Mutations in a minibinder against an Apea-like HEPN domain-containing protein

Target, from Vibrionaceae (possibly a single domain of the protein): MPELKPLDGISSKSNLIYWGRVLSNIENEIETSKEYEMNLDEALCYPLWLLAASEYVFSLIRRKIGIIFDKGQSLDYPYGKLVKESQCLLSTVAHEYVKEFEIIRNTIIHKGFPNAFSTTMKKIKDNEEESYEEIQHSMKTPSFYLRARKMIEAIKYEIG

Starting binder, 64 residues: MDSEEFYFIAFNIVLLYFLKVLRRTKGSGDDELLKELIRRFFREARRLQEEVRRRERRERRRRR

The binder began as two helices joined by a loop, lying across a largely helical surface. The site ran from target Tyr18, Trp19 and Val22, through Ile26, Leu44 and Leu48, to a loop bearing Pro114, with charged residues such as Glu29 alongside. Nothing was assayed, and all structures and effects on binding were predicted by a model.

Variant 1. Ile38→Thr altered a residue in the binder's second helix that packed against target Asn25, Ile26 and Glu29. The mutation was predicted to be unfavorable for binding. The variant could not be placed reliably on the target, but the smaller, polar threonine probably covered Ile26 less well.

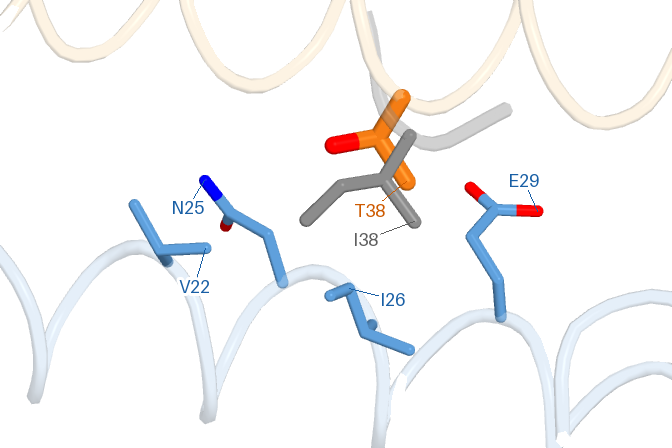
Ile38→Thr near target Val22, Asn25, Ile26 and Glu29, with the old side chain gray, the new one orange and target residues blue. Throughout, dashed lines are the polar contacts of just the one model drawn; only those that persist from model to model count as bonds in the text.

Variant 2. Phe42→Leu, one turn along, replaced a ring lying against target Ile26, Glu29, Ile30 and Cys45. The binder ended up binding worse in the model. Its position was uncertain; leucine, although hydrophobic, may have been too small to span this patch.

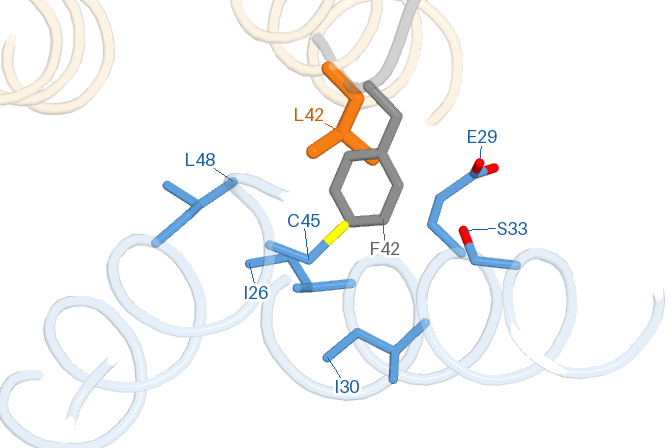
Phe42→Leu among target Ile26, Glu29, Ile30, Cys45 and Leu48.

Variant 3. Leu22→Val and Arg53→Asn were combined. Leu22, in the first helix, rested on target Trp19 and Val22 and hydrogen-bonded through its backbone to Tyr18; Arg53, in the second, formed a salt bridge with target Glu42. With both applied, predicted binding was greatly reduced. No dependable arrangement emerged. Valine's shorter reach, the lost charge or both could have been responsible.

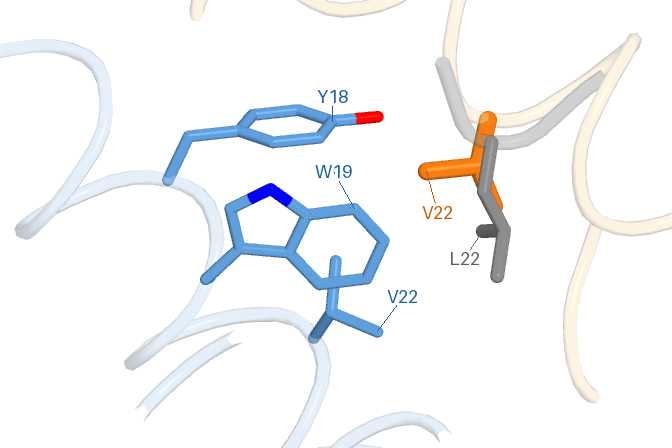
Leu22→Val beside target Tyr18, Trp19 and Val22.

Variant 4. Leu19→Asp changed a first-helix residue that only grazed target Trp19, while Phe42→Tyr added a hydroxyl to the ring on the Ile26 patch. Computed binding after these mutations was much weaker. The placement was again doubtful. Both brought polar groups toward hydrophobic surface, where shedding water may have been costly, but their effects could not be separated.

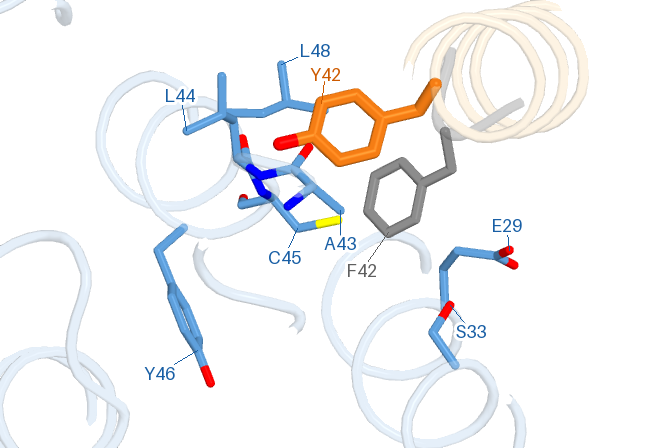
Phe42→Tyr, laid onto the earlier design's pose, near target Glu29, Leu44, Cys45 and Leu48.

Variant 5. Glu5→Trp put a large aromatic group near the binder's N terminus, where glutamate had no consistent contact with the target. The predicted effect was unfavorable. The model did not settle on a binding mode, and the contacts offered no explanation.

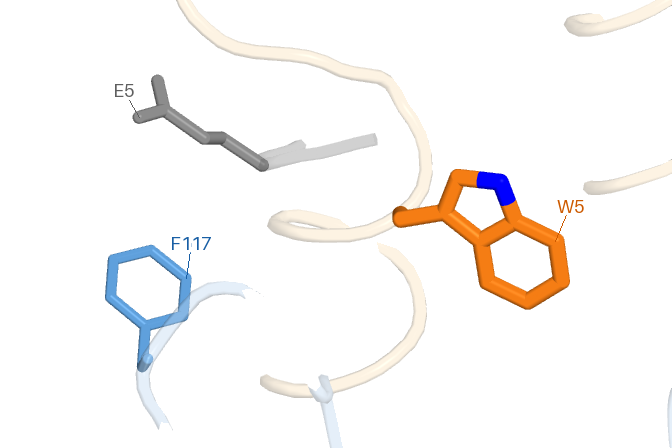
Glu5→Trp, laid onto the earlier design's pose, with target Phe117.

Variant 6. Phe11→Met and Leu22→Phe altered two first-helix residues, the former lying on target Leu44 and the latter on Trp19 and Val22. This binder ended up with far worse predicted binding and no trustworthy placement. Methionine may have lacked the ring's broad face, or phenylalanine may have crowded its site. Both a smaller and a larger residue at 22 had now fared badly, hinting at a size preference, though neither was tested alone.

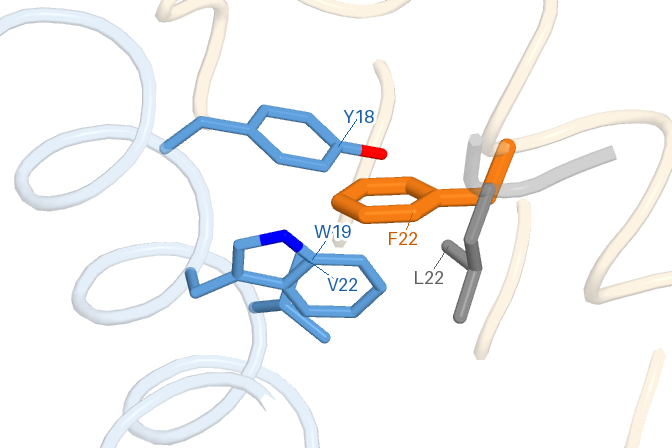
Leu22→Phe, laid onto the earlier design's pose, beside target Tyr18, Trp19 and Val22.

Variant 7. Phe8→Ile replaced a first-helix ring that sat against target Pro114. With it applied, binding was expected to be greatly enhanced, and this became the best design so far. Ile8 still touched Pro114, while binder Phe18 lost contact with target Leu48. These contacts did not explain so large a gain; perhaps the more compact side chain let the helix sit more comfortably against the loop.

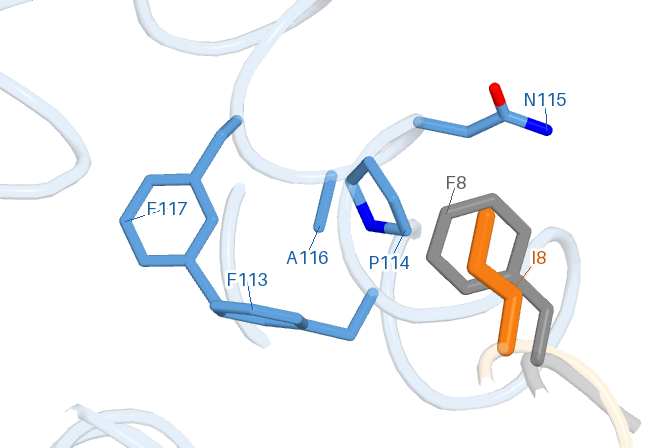
Phe8→Ile at the target segment from Phe113 to Phe117, including Pro114.

Variant 8. Tyr7→Glu and Gln49→Asn were made on the Ile8 design. There, Tyr7 in the first helix had no persistent contact, and Gln49 in the second lay against target Asp41 and Leu44. Predicted binding after the pair was reduced. Glu7 formed a salt bridge with target Lys140, but Asn49 only brushed Asn39 and Ala43, and binder Phe11 came away from target Pro47. An exposed ion pair apparently did not repay the lost packing.

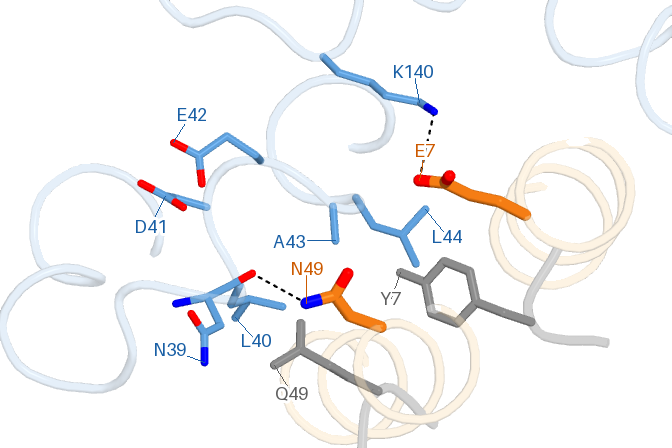
Gln49→Asn and Tyr7→Glu with target Asn39 to Leu44 and Lys140.

Variant 9. Lys20→Met and Arg23→His removed two basic residues from the first helix. Lys20 had no regular partner; Arg23 lay on target Trp19 and formed a salt bridge with Glu55, although close to the like-charged Arg105. The combination was computed to be unfavorable. Met20 also found no partner. His23 touched Trp19 and hydrogen-bonded to Glu55, and binder Asn12 lost its packing on target Phe113. Trading the salt bridge for a probably neutral hydrogen bond may have contributed.

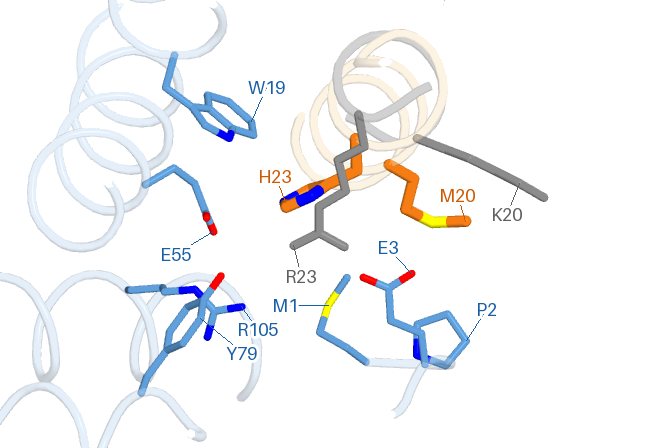
Arg23→His and Lys20→Met near target Glu3, Trp19, Glu55 and Arg105.

Variant 10. Asn12→Glu and Gln49→Gly altered one residue in each helix. Asn12 packed against target Gly112 and Phe113 and hydrogen-bonded to the latter's backbone; Gln49 touched Asp41 and Leu44. The binder ended up binding far worse in the prediction, which left its position unresolved. Glutamate cannot donate a hydrogen bond as asparagine can, and glycine removes a side chain and tends to loosen helices, so either could have mattered.

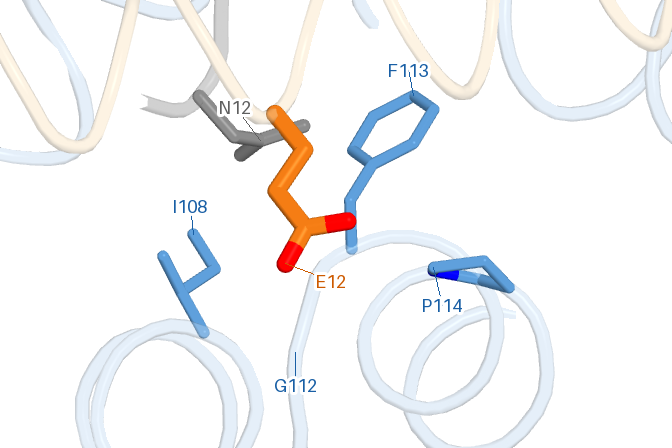
Asn12→Glu beside target Ile108, Gly112, Phe113 and Pro114.

Variant 11. Lys26→Arg and Asp31→Asn were paired. Lys26, in the binder's loop, touched target Ile10 and Tyr18 and hydrogen-bonded to Asn15; Asp31, early in the second helix, formed a salt bridge with target Arg21. With these applied, modelled binding was reduced. Arg26 kept the Asn15 bond and lay on Leu7, Tyr18 and Trp19, while Asn31 hydrogen-bonded to Asn25 instead. Binder Phe18 regained target Leu48, and Asn12 lost its packing on Phe113. The missing salt bridge was a plausible cause, though not an isolated one.

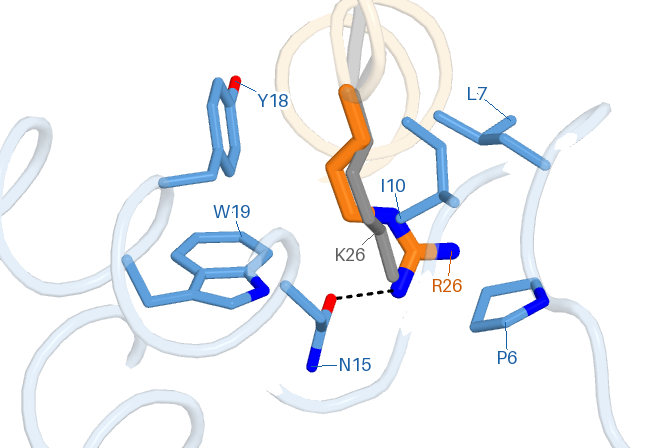
Lys26→Arg near target Leu7, Ile10, Asn15, Tyr18 and Trp19.

Variant 12. Leu15→Lys put a charge in the first helix, where leucine had lain on target Pro47, Leu48 and Leu51, and Lys26→Met removed one from the loop beside target Ile10, Asn15 and Tyr18. Predicted binding after the exchange was improved, making this the best design so far. Lys15 packed on Leu48 and Ile108 and hydrogen-bonded to the backbone of Ile108 and Ile109; Met26 lay on Leu7 and Tyr18. The binder shifted, bringing its Tyr7, Ile8 and Phe11 against target Lys140, Phe113 and Leu48, respectively, while its Asn12, Leu19 and Arg23 each lost packing. Lysine probably suited the site by combining a hydrocarbon stem with a tip that binds backbone carbonyls, and methionine matched nonpolar neighbors, but neither could be credited alone.

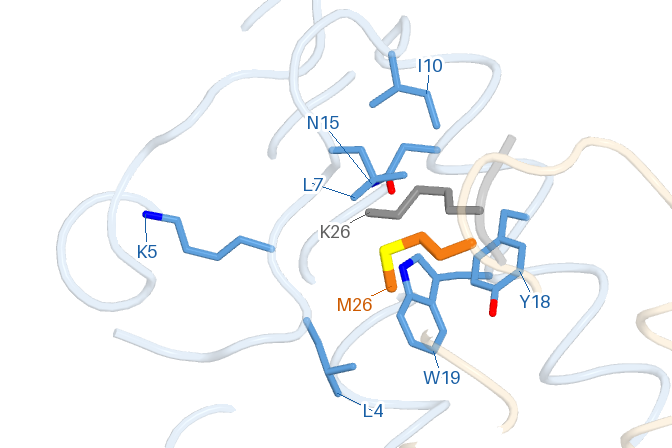
Lys26→Met near target Leu4, Leu7, Ile10, Asn15 and Tyr18.

Variant 13. Gln49→Asn was tried alone on this new design, in which Gln49 touched target Ala43 and Leu44 and hydrogen-bonded to the Leu44 backbone. The mutation had essentially no predicted effect and was not carried forward. Asn49 kept both interactions with Leu44, although binder Arg23 lost a salt bridge to target Glu3. The shorter amide seemed sufficient, casting suspicion on Glu7 in variant 8, albeit in a different background.

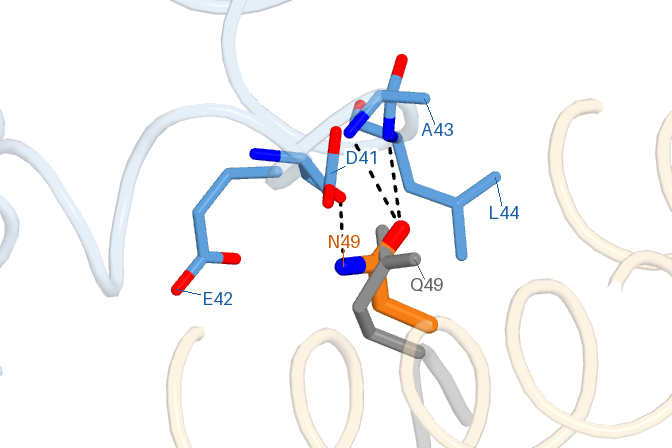
Gln49→Asn beside target Asp41, Glu42, Ala43 and Leu44.

Variant 14. Tyr7→Glu was combined with Ile9→Leu. Tyr7 now packed on target Leu44 and Lys140, whereas Ile9 had no lasting contact. The binder ended up with much poorer computed binding. Glu7 again paired with Lys140, and Leu9 remained unengaged. The binder moved, separating its Ile8 from target Phe113 and its Phe11 and Lys15 from Leu48. Loss of the ring at 7 was the likelier cause, as it may have steadied this end of the helix.

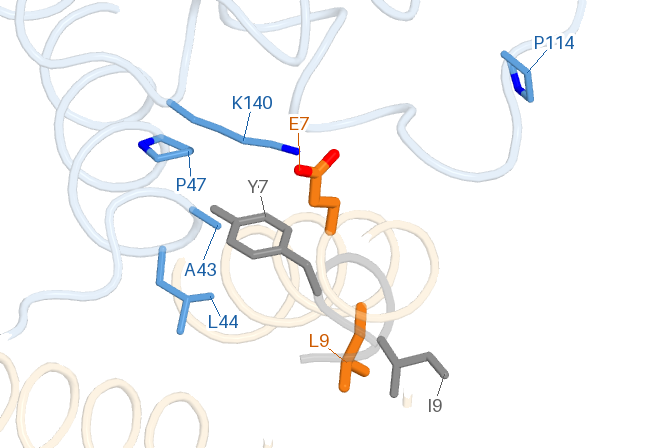
Tyr7→Glu and Ile9→Leu with target Ala43, Leu44, Pro47, Pro114 and Lys140.

Variant 15. Tyr7→Phe removed the hydroxyl from that same ring, and Phe41→Val shrank a second-helix residue resting on target Leu48. With both applied, binding was predicted to be enhanced, and the variant became the best design so far. Phe7 lay on target Ala43, Leu44 and Lys140, while Val41 scarcely reached Leu48. Binder Ile8, Phe18 and Lys35 gained contacts with target Pro114, Val22 and Asn25, respectively; Lys15 left Leu48, and Arg23 lost its Glu3 salt bridge. A less polar ring may have fitted better, or valine may have freed room for repacking.

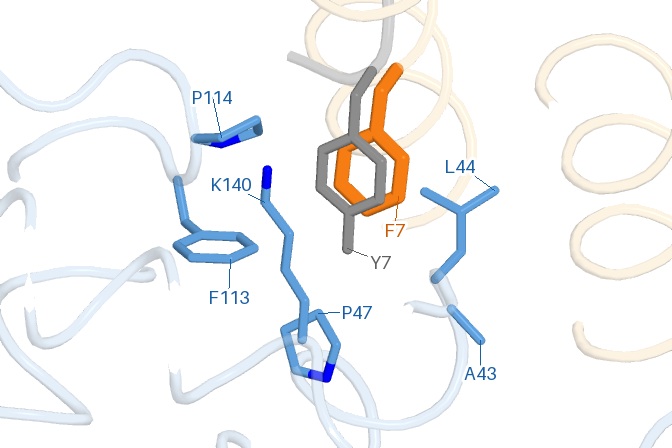
Tyr7→Phe among target Ala43, Leu44, Pro47, Phe113 and Lys140.

Variant 16. Leu34→Ala shortened a second-helix residue lying against target Tyr18, Arg21 and Val22. Expected binding after the mutation was about the same, and leucine was retained. Ala34 made no stable contact, and binder Ala10, Phe18 and Leu22 each lost one. New packing of binder Lys15 on target Ile108 and of Met26 on Leu4 may have compensated.

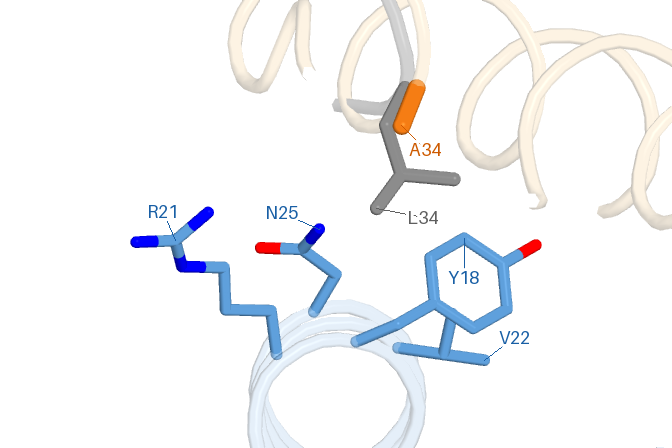
Leu34→Ala beside target Tyr18, Arg21, Val22 and Asn25.

The best design overall was variant 15, carrying Tyr7→Phe, Phe8→Ile, Leu15→Lys, Lys26→Met and Phe41→Val. Its interface was modelled with confidence, and its predicted binding was far better than that of the starting binder.

Final binder: MDSEEFFIIAFNIVKLYFLKVLRRTMGSGDDELLKELIRRVFREARRLQEEVRRRERRERRRRR

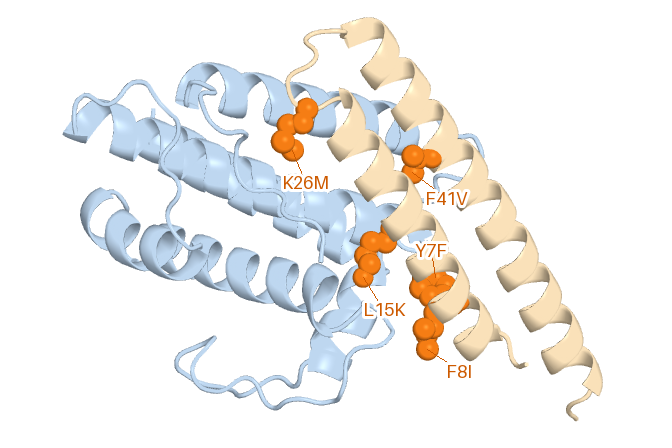
The whole final complex, with the target pale blue, the binder pale orange and side chains differing from the start as orange spheres.

Overall, the predictions favored well-fitted hydrophobic side chains along both binder helices. Single mutations gave the clearest evidence: isoleucine over phenylalanine at binder position 8, against target Pro114, and isoleucine at 38 and phenylalanine at 42, over target Ile26. Paired mutations suggested aromatic rings at 7 and 11 around target Leu44, leucine at 22 against Trp19 and Val22, methionine at 26 against Leu7 and Tyr18, and lysine at 15 to reach the Ile108 backbone. Asn12, Arg23 and Asp31, the partner of target Arg21, appeared worth keeping, also on paired evidence. Binder position 49 accepted either amide, 34 tolerated alanine, and 41 did not need a ring. The predictions argued against smaller residues at 38 and 42, tryptophan at 5 and, less certainly, resizing residue 22 or placing acids at 7, 12 or 19, even where, as at 7, a salt bridge resulted.